Mutating an antibody Fv against a bacterial AraC family regulator

The starting design was an antibody Fv that sat across a largely helical face of its target, a bacterial AraC family transcriptional regulator, with both chains making contact. All the structures here were computed, and their effects on binding are estimates that no experiment has checked.

Target sequence: MDKTIKTELGNIQKVKVEKMYFLYTEVANDPESQQAAWPQFEASFPSLTGRKMFGLDYDDRKAYRVCSLVLDQDEGETYGLDQFEFEGGDYMRLRLNFEPPKLYEMIGPAYGLLIGQYEDSIDWSLPFIEQYKAHNILDIMVPVKGEE

Starting design: VH: EVKLHQSGAELVNPGASVKISCKAPGYTFTIALIEWVKQRPGHGLEWIGEIIRPRGRKNYNEKFKDKATFTADTSSNTAYMQLSSLTSDDSAVYYCAKGRIIYWGQGTTVTVSS VL: DIELTQSPSSMYASLGERVTITCKASQDIYGFLNWFQQKPGKSPKTLIYHADELADGVPSRFSGSGSGQDYSLIISSLEFEDMGIYYCLQNFLFPFTFGGGTKLELK

Here is the predicted structure of the unmutated complex.
Amino acid sequence: MDKTIKTELGNIQKVKVEKMYFLYTEVANDPESQQAAWPQFEASFPSLTGRKMFGLDYDDRKAYRVCSLVLDQDEGETYGLDQFEFEGGDYMRLRLNFEPPKLYEMIGPAYGLLIGQYEDSIDWSLPFIEQYKAHNILDIMVPVKGEE
Amino acid sequence: EVKLHQSGAELVNPGASVKISCKAPGYTFTIALIEWVKQRPGHGLEWIGEIIRPRGRKNYNEKFKDKATFTADTSSNTAYMQLSSLTSDDSAVYYCAKGRIIYWGQGTTVTVSS
Amino acid sequence: DIELTQSPSSMYASLGERVTITCKASQDIYGFLNWFQQKPGKSPKTLIYHADELADGVPSRFSGSGSGQDYSLIISSLEFEDMGIYYCLQNFLFPFTFGGGTKLELK
């Protein structure tokens, strides 16, 4: 039975992130590079309809990947992008539900809350994940070590 | 229990630099998030900034961006703050803190001689 | 910057008295508020974090409440060891900021 922790920013829940295949580009993980990467990445696709967008922040490489799930409709098309397999892992997920631009204002506080709460449990070999679920829904996830 | 241990008091000349250390002994993994705080009588407490080891990120209060420099040594599980171009206004007690300012170090007194 | 206005700036109270200290933020901080105590010559000791969470080892006579912009620290029955200066801190948005302090003295 999964625990759900309520906060003023939203609910925190332990989740298992399954294996995923991504089309991606990689940039430095500073805010400026990350912000610039999204429009360029999105322009690679003829349409964003149905695409599932993720940001992966790799501390150990000081890198950020803007990612989209590979879709059956792509039929192997890469659109000039790189592809990788993400193995998944155990994550603590905070689900933000705010109207933009307030949604984006909450990203910093969300990371601060999760890092502060789970600092000793974080698996620094895995990326932090931003999953863009909907216009007003953003999942912020930090990886946690397995039991023990 | 988390204990932060800071380096000892410093008496320094104007214009010099000082480097303060902050260590969490007994950890099996490195310090991930360290805040730095300045306290002077009559000026209250001021957040200087933070270092987040996992991302290598440093966030500075704009007031201190030209005064303070954060570094860390992962092999020794130690965070550092260097203060440069010291003046009498830099005489203060400096704290490190962990957990987004829940666990405090003991403080390091810096005195800049006149 | 988010300003924290702490009230009162100082007060006298008797042993056993209920003490309330308030902290008002200039904008909503979503419960990102800590309370800490500092005695002369000592490092700060966190009492409350996340507005209402009691820190480990802190006596249960301390409690925190509030949301949005308005937060309180409550000492249900003042003890001699509770003399000192109390501060609030917001850790919601950079730069993190502190209240001006409340000096609590024995009447």

Numbering runs sequentially along each chain and follows no antibody scheme. At one end of the interface, light-chain Tyr30, Phe32, Phe92 and Leu93 covered a hydrophobic patch formed by target Leu9, Phe98, Met106, Pro109 and Leu113. At the other, heavy-chain Ala32, Leu33 and Pro54 gathered around target Ile115, Glu119 and Trp124, while heavy-chain Lys98 formed a salt bridge with that glutamate. Each variant was built on the best design so far, which we will call the parent sequence, and was compared with it.

Variant 1. We begin with heavy-chain R100L and light-chain L93I. The arginine had only grazed target Gly112, and the leucine had rested on target Pro109. Predicted affinity fell sharply, and the starting design remained the parent sequence. The variant could not be placed reliably on the target, so there were no new contacts to inspect. Isoleucine branches closer to the backbone than leucine and may have fitted poorly against the proline, but either mutation could have been responsible.

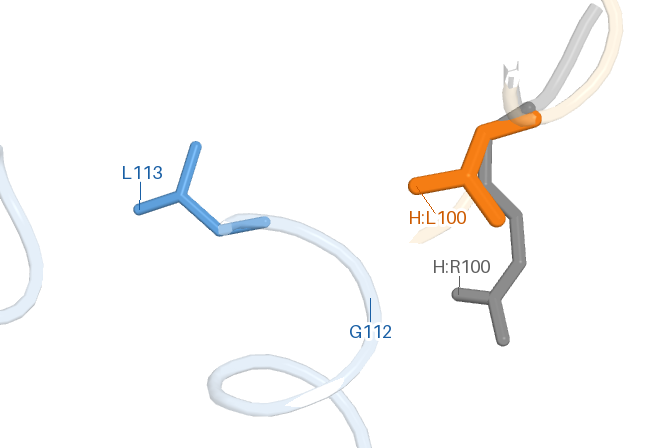
Heavy-chain R100L is shown near target Gly112 and Leu113, with the old side chain in gray, the new one in orange and the target residues in blue. Each close-up shows one of several predicted models, with close polar atoms joined by dashes; the text goes by what most predictions agree on, which may be fewer bonds.

Variant 2. Next came heavy-chain I31L and light-chain E53N. Ile31 had made glancing contact with target Glu119, while Glu53 had no lasting partner. Predicted binding was stronger, and this variant became the parent sequence. Leu31 made no consistent contact and Asn53 just reached target Lys6, but the whole Fv shifted. Heavy-chain Lys98 gained a salt bridge to target Asp120 and light-chain His50 settled against target Thr7, while light-chain Leu93 eased away from target Pro109. The benefit probably came from this repositioning, though neither mutation can be credited alone.

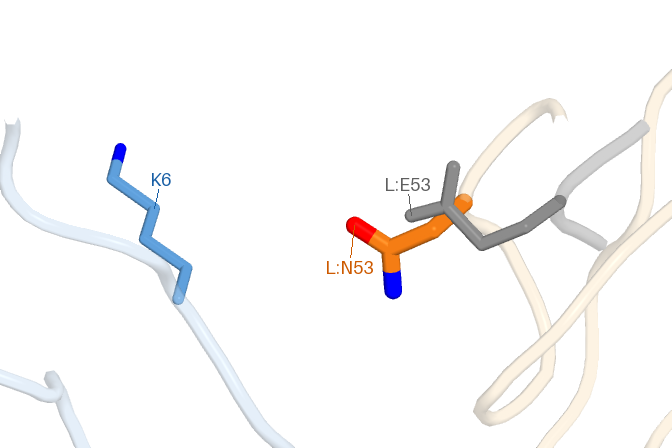
Light-chain E53N is shown beside target Lys6.

Variant 3. Light-chain F92I and L93I altered neighboring positions in one loop. Phe92 had lain against target Met106 and Pro109, whereas Leu93 by now only skimmed the proline. The pair was predicted to weaken binding greatly and was dropped. No dependable model of the complex emerged. Two adjacent beta-branched residues may have strained the loop, or isoleucine may have been a poor substitute for the broad face of the ring.

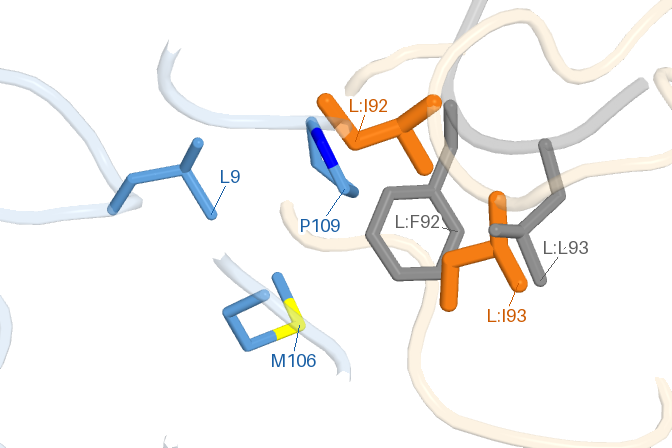
Light-chain F92I and L93I appear with target Leu9, Met106 and Pro109.

Variant 4. In the heavy chain, L33Q was combined with K98E. Leu33 had packed against target Ile115 and hydrogen bonded through its backbone to target Glu119, and Lys98 had paired with both target Glu119 and Asp120. Predicted binding was far weaker, leaving the parent sequence unchanged. The bound position was too uncertain to interpret, but the chemistry suggests a cause: a glutamate would face an acidic site, and a polar amide would replace a hydrophobic contact.

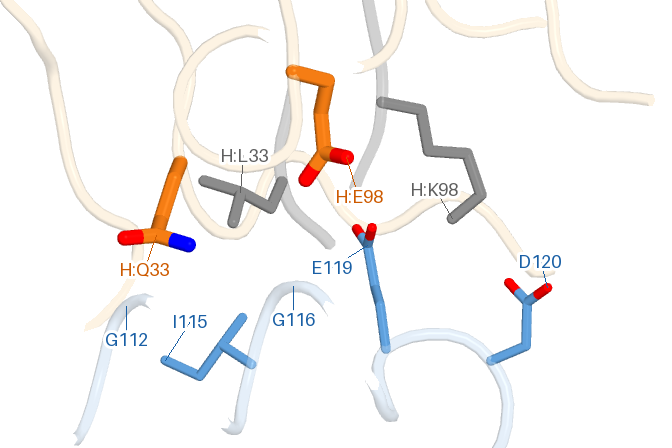
Heavy-chain L33Q and K98E are drawn with target Ile115, Glu119 and Asp120.

Variant 5. This variant carried heavy-chain F29Y and light-chain D52N. Phe29 had leaned on target Asp120, and Asp52 had made no regular contact. Predicted affinity rose, and both mutations entered the parent sequence. Tyr29 now only brushed target Asp120, and Asn52 lightly touched target Lys6. Elsewhere, heavy-chain Pro54 came to rest on target Trp124, while light-chain Tyr30 lost its packing with target Leu9. These modest changes do not clearly explain the gain.

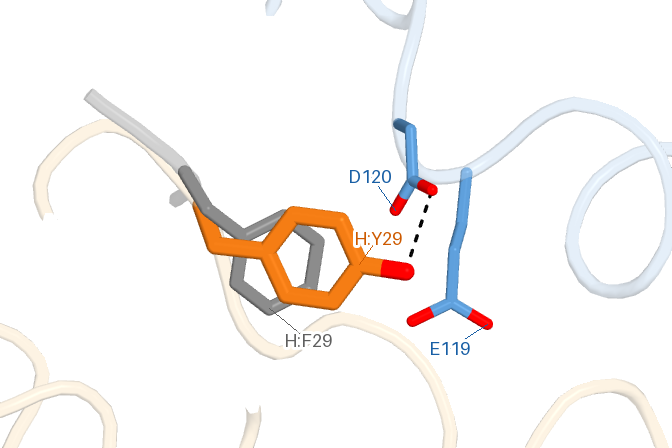
Heavy-chain F29Y is shown near target Glu119 and Asp120.

Variant 6. Two aromatic rings were enlarged by heavy-chain Y29W and light-chain F92W. Tyr29 had been at the edge of contact with target Asp120, and Phe92 had covered target Met106 and Pro109. The result was a large fall in predicted affinity, so neither mutation was kept. The modeling found no convincing placement. Tryptophan may have been too bulky at light-chain position 92, although the heavy-chain mutation could also have contributed.

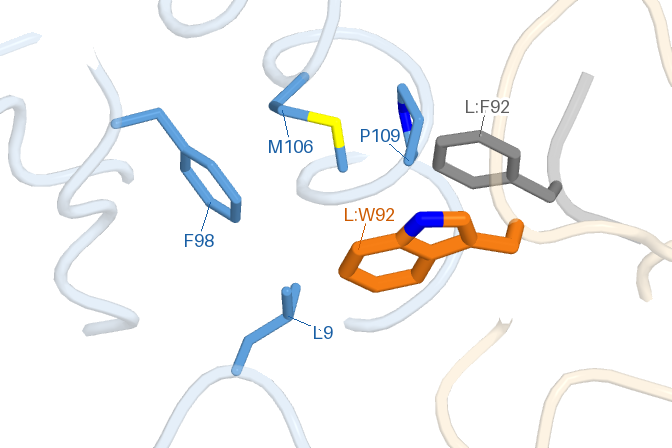
Light-chain F92W appears among target Leu9, Phe98, Met106 and Pro109.

Variant 7. Heavy-chain L33F added a ring, and light-chain F32L removed one. Leu33 had contacted target Ile115, while Phe32 had spanned target Leu9, Pro109 and Leu113. Predicted binding was weaker, and the parent sequence stood. The new heavy-chain phenylalanine still met Ile115 and made a backbone hydrogen bond to target Glu119, but the light-chain leucine no longer reached Leu9. Light-chain Tyr49 and His50 lost their packing against target Ile5 and Thr7, and light-chain Asp28 drew close to the similarly charged target Glu8. A less snug seating of the light chain was a plausible cause.

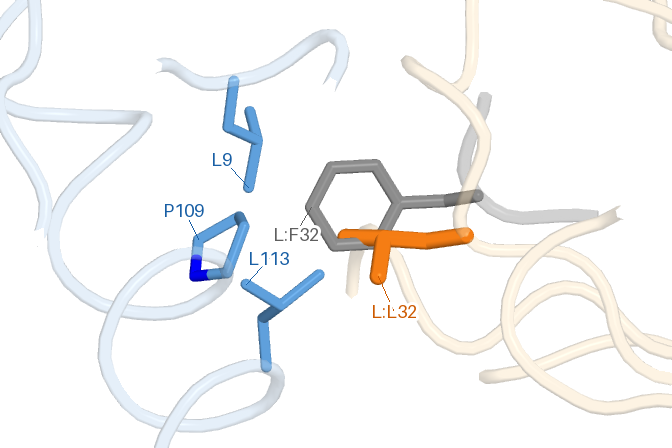
Light-chain F32L is drawn with target Leu9, Pro109 and Leu113.

Variant 8. Heavy-chain R55Y and K98Y replaced two positive charges with tyrosines. Arg55 had been in marginal contact with target Asn29, Asp57 and Asp59, and Lys98 had formed salt bridges with target Glu119 and Asp120. Predicted affinity fell, and the variant was set aside. Tyr55 lay against target Asp60 and Tyr98 still touched Glu119, which also gained hydrogen bonds from the heavy-chain backbone. These contacts apparently did not make up for the lost charge pairing on such an acidic surface.

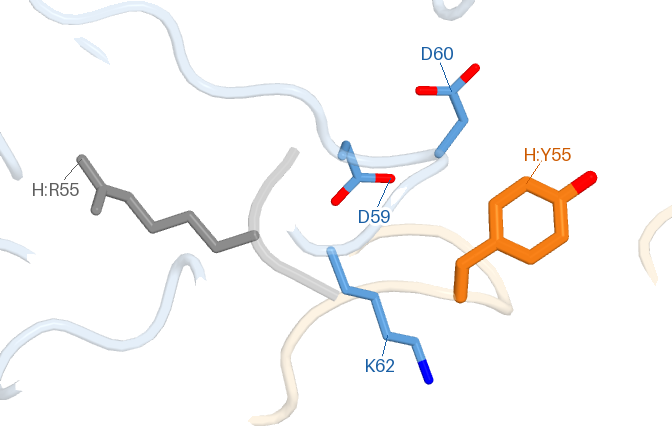
Heavy-chain R55Y is shown with target Asp59, Asp60 and Lys62, with the old binder superimposed on the new pose.

Variant 9. Here heavy-chain G56H accompanied light-chain D56K. The glycine had scarcely reached target Asp59, while the aspartate had formed a salt bridge with target Lys3. Together they were predicted to weaken binding and were not retained. His56 hydrogen bonded to the backbone and side chain of target Asp59 and packed against target Asn29 and Lys62. The new light-chain lysine, however, found no partner, and light-chain Tyr49 and Asn53 let go of target Ile5 and Lys6. The charge reversal probably cost more than the histidine supplied, a reminder to judge new contacts alongside those lost.

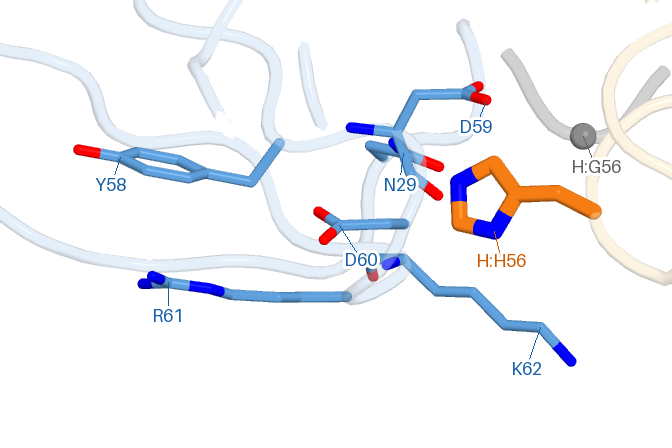
Heavy-chain G56H appears with target Asn29 and the stretch from Tyr58 to Lys62.

Variant 10. Light-chain Y30W was tried together with light-chain F32L. Tyr30 had rested on target Phe98 and Met106, and Phe32 on target Leu9, Pro109 and Leu113. Predicted binding came out weaker, so the parent sequence was kept. Trp30 held the tyrosine's contacts and added Leu9, but Leu32 packed only against Leu113. Light-chain Tyr49 and His50 again came away from target Ile5 and Thr7. Since both variants containing F32L shared this loss, the phenylalanine may have helped seat the light chain, though it was never changed alone.

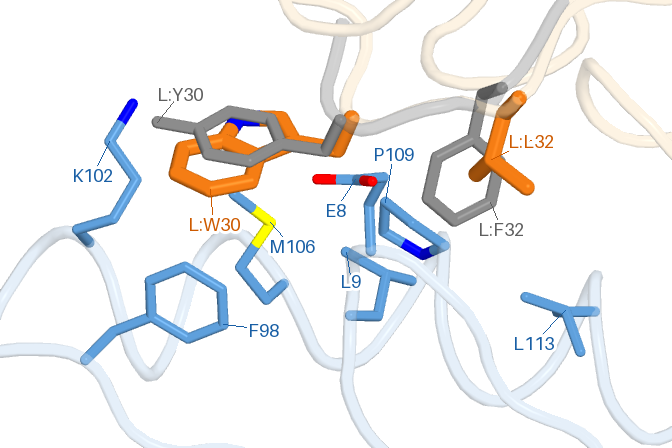
Light-chain Y30W and F32L are shown with target Leu9, Phe98, Met106, Pro109 and Leu113.

Variant 11. Heavy-chain I52L and I102R changed two isoleucines, neither of which had held a consistent contact with the target. This pair was predicted to strengthen binding and passed into the parent sequence. Leu52 packed against target Ile115 and Trp124, and Arg102 hydrogen bonded to target Gln117, despite lying near the positive charge of target Lys3. Heavy-chain Arg55 also gained contacts with target Trp124 and the Asp57 backbone, and light-chain Asn52 made a backbone hydrogen bond to target Lys6. Leucine, branching farther from the backbone, may have reached a hydrophobic surface that isoleucine missed, but the two contributions cannot be separated.

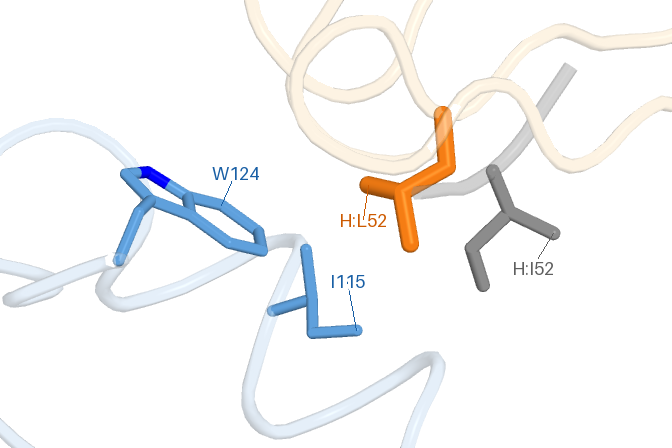
Heavy-chain I52L is drawn beside target Ile115 and Trp124.

Variant 12. Staying in the heavy chain, we come to L33H and P54M. Leu33 had touched target Ile115 with its side chain and target Glu119 through a backbone hydrogen bond, and Pro54 had sat on target Trp124. Predicted affinity fell steeply, and both mutations were discarded. Met54 spread across target Asp59, Trp124 and Phe128, but His33 kept only faint contact. Heavy-chain Leu52 lost its packing, and heavy-chain Thr30 lost a backbone hydrogen bond to target Asp120. The more polar histidine, or the loss of proline's rigidity, may have unsettled this hydrophobic cluster.

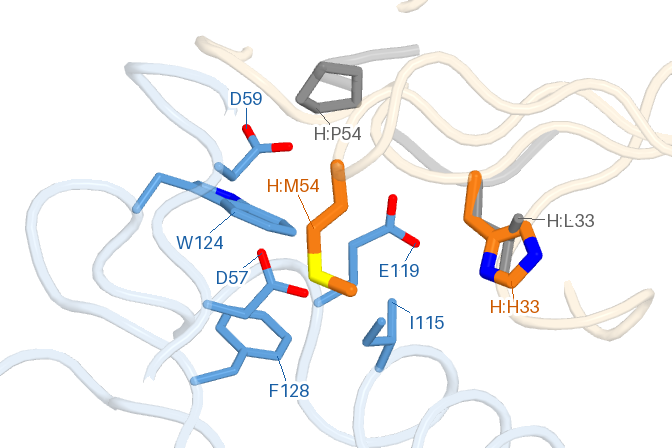
Heavy-chain P54M and L33H appear with target Asp59, Ile115, Glu119, Trp124 and Phe128, with the old binder overlaid on the new pose.

Variant 13. Light-chain G31Y and F92Y introduced two tyrosines. Gly31 had made a backbone hydrogen bond to target Glu8, and Phe92 had packed against target Met106 and Pro109. Predicted binding was much weaker, and the parent sequence stayed as it was. With no trustworthy bound structure, any reason is tentative. There may have been no room for a ring in place of glycine, or the added hydroxyl at position 92 may have been ill suited to its nonpolar surroundings.

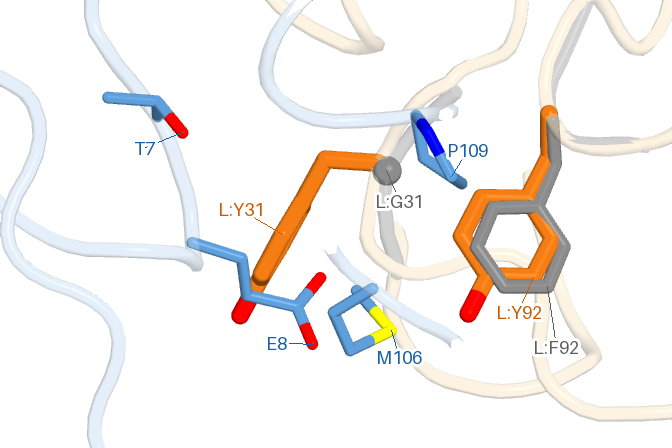
Light-chain F92Y and G31Y are shown with target Thr7, Glu8, Met106 and Pro109, with the variant superimposed on the earlier design's pose.

Variant 14. Heavy-chain K98R was paired with light-chain F92I. The lysine had bridged target Glu119 and Asp120, and the phenylalanine had lain over target Met106 and Pro109. Predicted affinity fell a long way, and the pair was rejected. The Fv had no well-defined position on the target. Although one mutation preserved charge and the other hydrophobicity, shape presumably mattered as well. F92I had already appeared in a variant with a similar outcome, so this result says little about arginine alone.

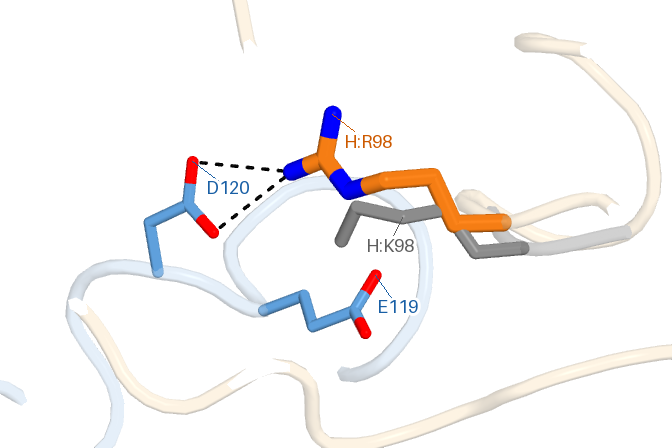
Heavy-chain K98R is drawn with target Glu119 and Asp120.

Variant 15. Two arginines were exchanged in heavy-chain R55M and R100G. By now Arg55 had formed a salt bridge with target Asp57, hydrogen bonded to its backbone, and lain along target Asp59, Asp60, Trp124 and Phe128. Arg100 had rested on target Gly112. The mutations were predicted to weaken binding and were left out. Met55 only skimmed target Asn29, Gln34 and Asp57, and Gly100 hardly met target Gly116. Light-chain His50 and Asn52 also lost contacts along target Ile5 to Thr7. The arginines' charge and reach had probably helped hold the Fv in place.

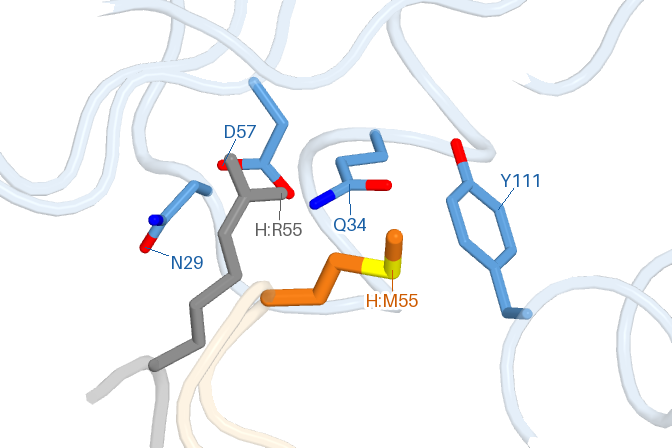
Heavy-chain R55M appears with target Asn29, Gln34, Asp57 and Tyr111, with the old binder overlaid on the new pose.

Variant 16. Light-chain Y30K came with light-chain N52L. Tyr30 had packed against target Phe98 and Met106, and Asn52 had made a backbone hydrogen bond to target Lys6. Predicted binding was far weaker, and neither mutation was carried forward. Lys30 retained only Met106, and the new leucine made no lasting contact. Heavy-chain Arg53 gained a salt bridge to target Asp59, but heavy-chain Arg55 and Thr30 lost their bonds to target Asp57 and Asp120. Placing a charge on the hydrophobic patch while removing a polar contact may have disturbed the seating of both chains.

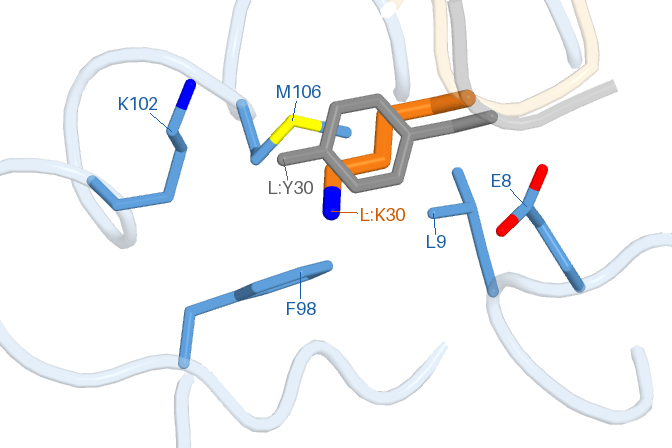
Light-chain Y30K is shown among target Glu8, Leu9, Phe98, Lys102 and Met106.

The best design overall was variant 11, whose predicted binding was far stronger than that of the starting design and whose interface was modeled with confidence. It carried heavy-chain F29Y, I31L, I52L and I102R, together with light-chain D52N and E53N.

Final design: VH: EVKLHQSGAELVNPGASVKISCKAPGYTYTLALIEWVKQRPGHGLEWIGEILRPRGRKNYNEKFKDKATFTADTSSNTAYMQLSSLTSDDSAVYYCAKGRIRYWGQGTTVTVSS VL: DIELTQSPSSMYASLGERVTITCKASQDIYGFLNWFQQKPGKSPKTLIYHANNLADGVPSRFSGSGSGQDYSLIISSLEFEDMGIYYCLQNFLFPFTFGGGTKLELK

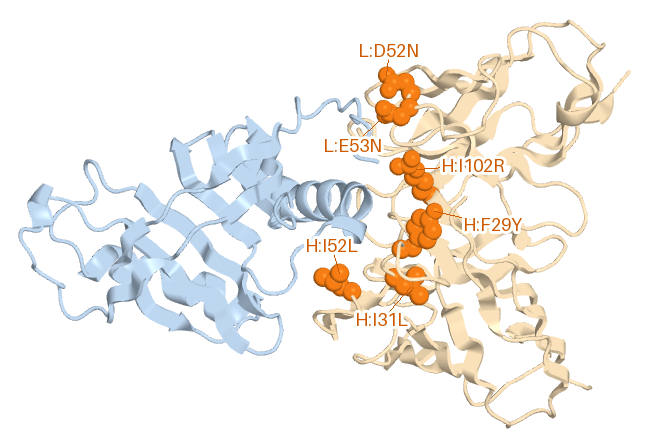
The whole final complex is shown with the target in pale blue, the binder in pale orange and the side chains that differ from the start as orange spheres.

So what did this target want from a binder? On the light chain, the predictions favored aromatic rings of moderate size over the hydrophobic patch: Tyr30 on target Phe98 and Met106, Phe32 on target Leu9, Pro109 and Leu113, and Phe92 on target Met106 and Pro109. Along the target's N-terminal stretch, they favored light-chain Tyr49 and His50 against Ile5 and Thr7, neutral asparagines at light-chain positions 52 and 53 beside Lys6, and an aspartate at light-chain position 56 opposite Lys3.

On the heavy chain, they favored leucines at positions 33 and 52 and proline at 54, clustered on target Ile115 and Trp124. Positive side chains suited the surrounding acidic surface, with heavy-chain Lys98 at target Glu119 and Asp120, and heavy-chain Arg55 and Arg57 at target Asp57 and Asp60.

The predictions argued against removing or reversing those paired charges, resizing the light-chain rings, crowding light-chain Gly31, or putting polar side chains on the hydrophobic contacts. Because the mutations always came in pairs, each of these preferences remains an inference. Predicted affinity rose when the central contacts were left intact and the mutations fell at peripheral positions or those not yet engaged with the target.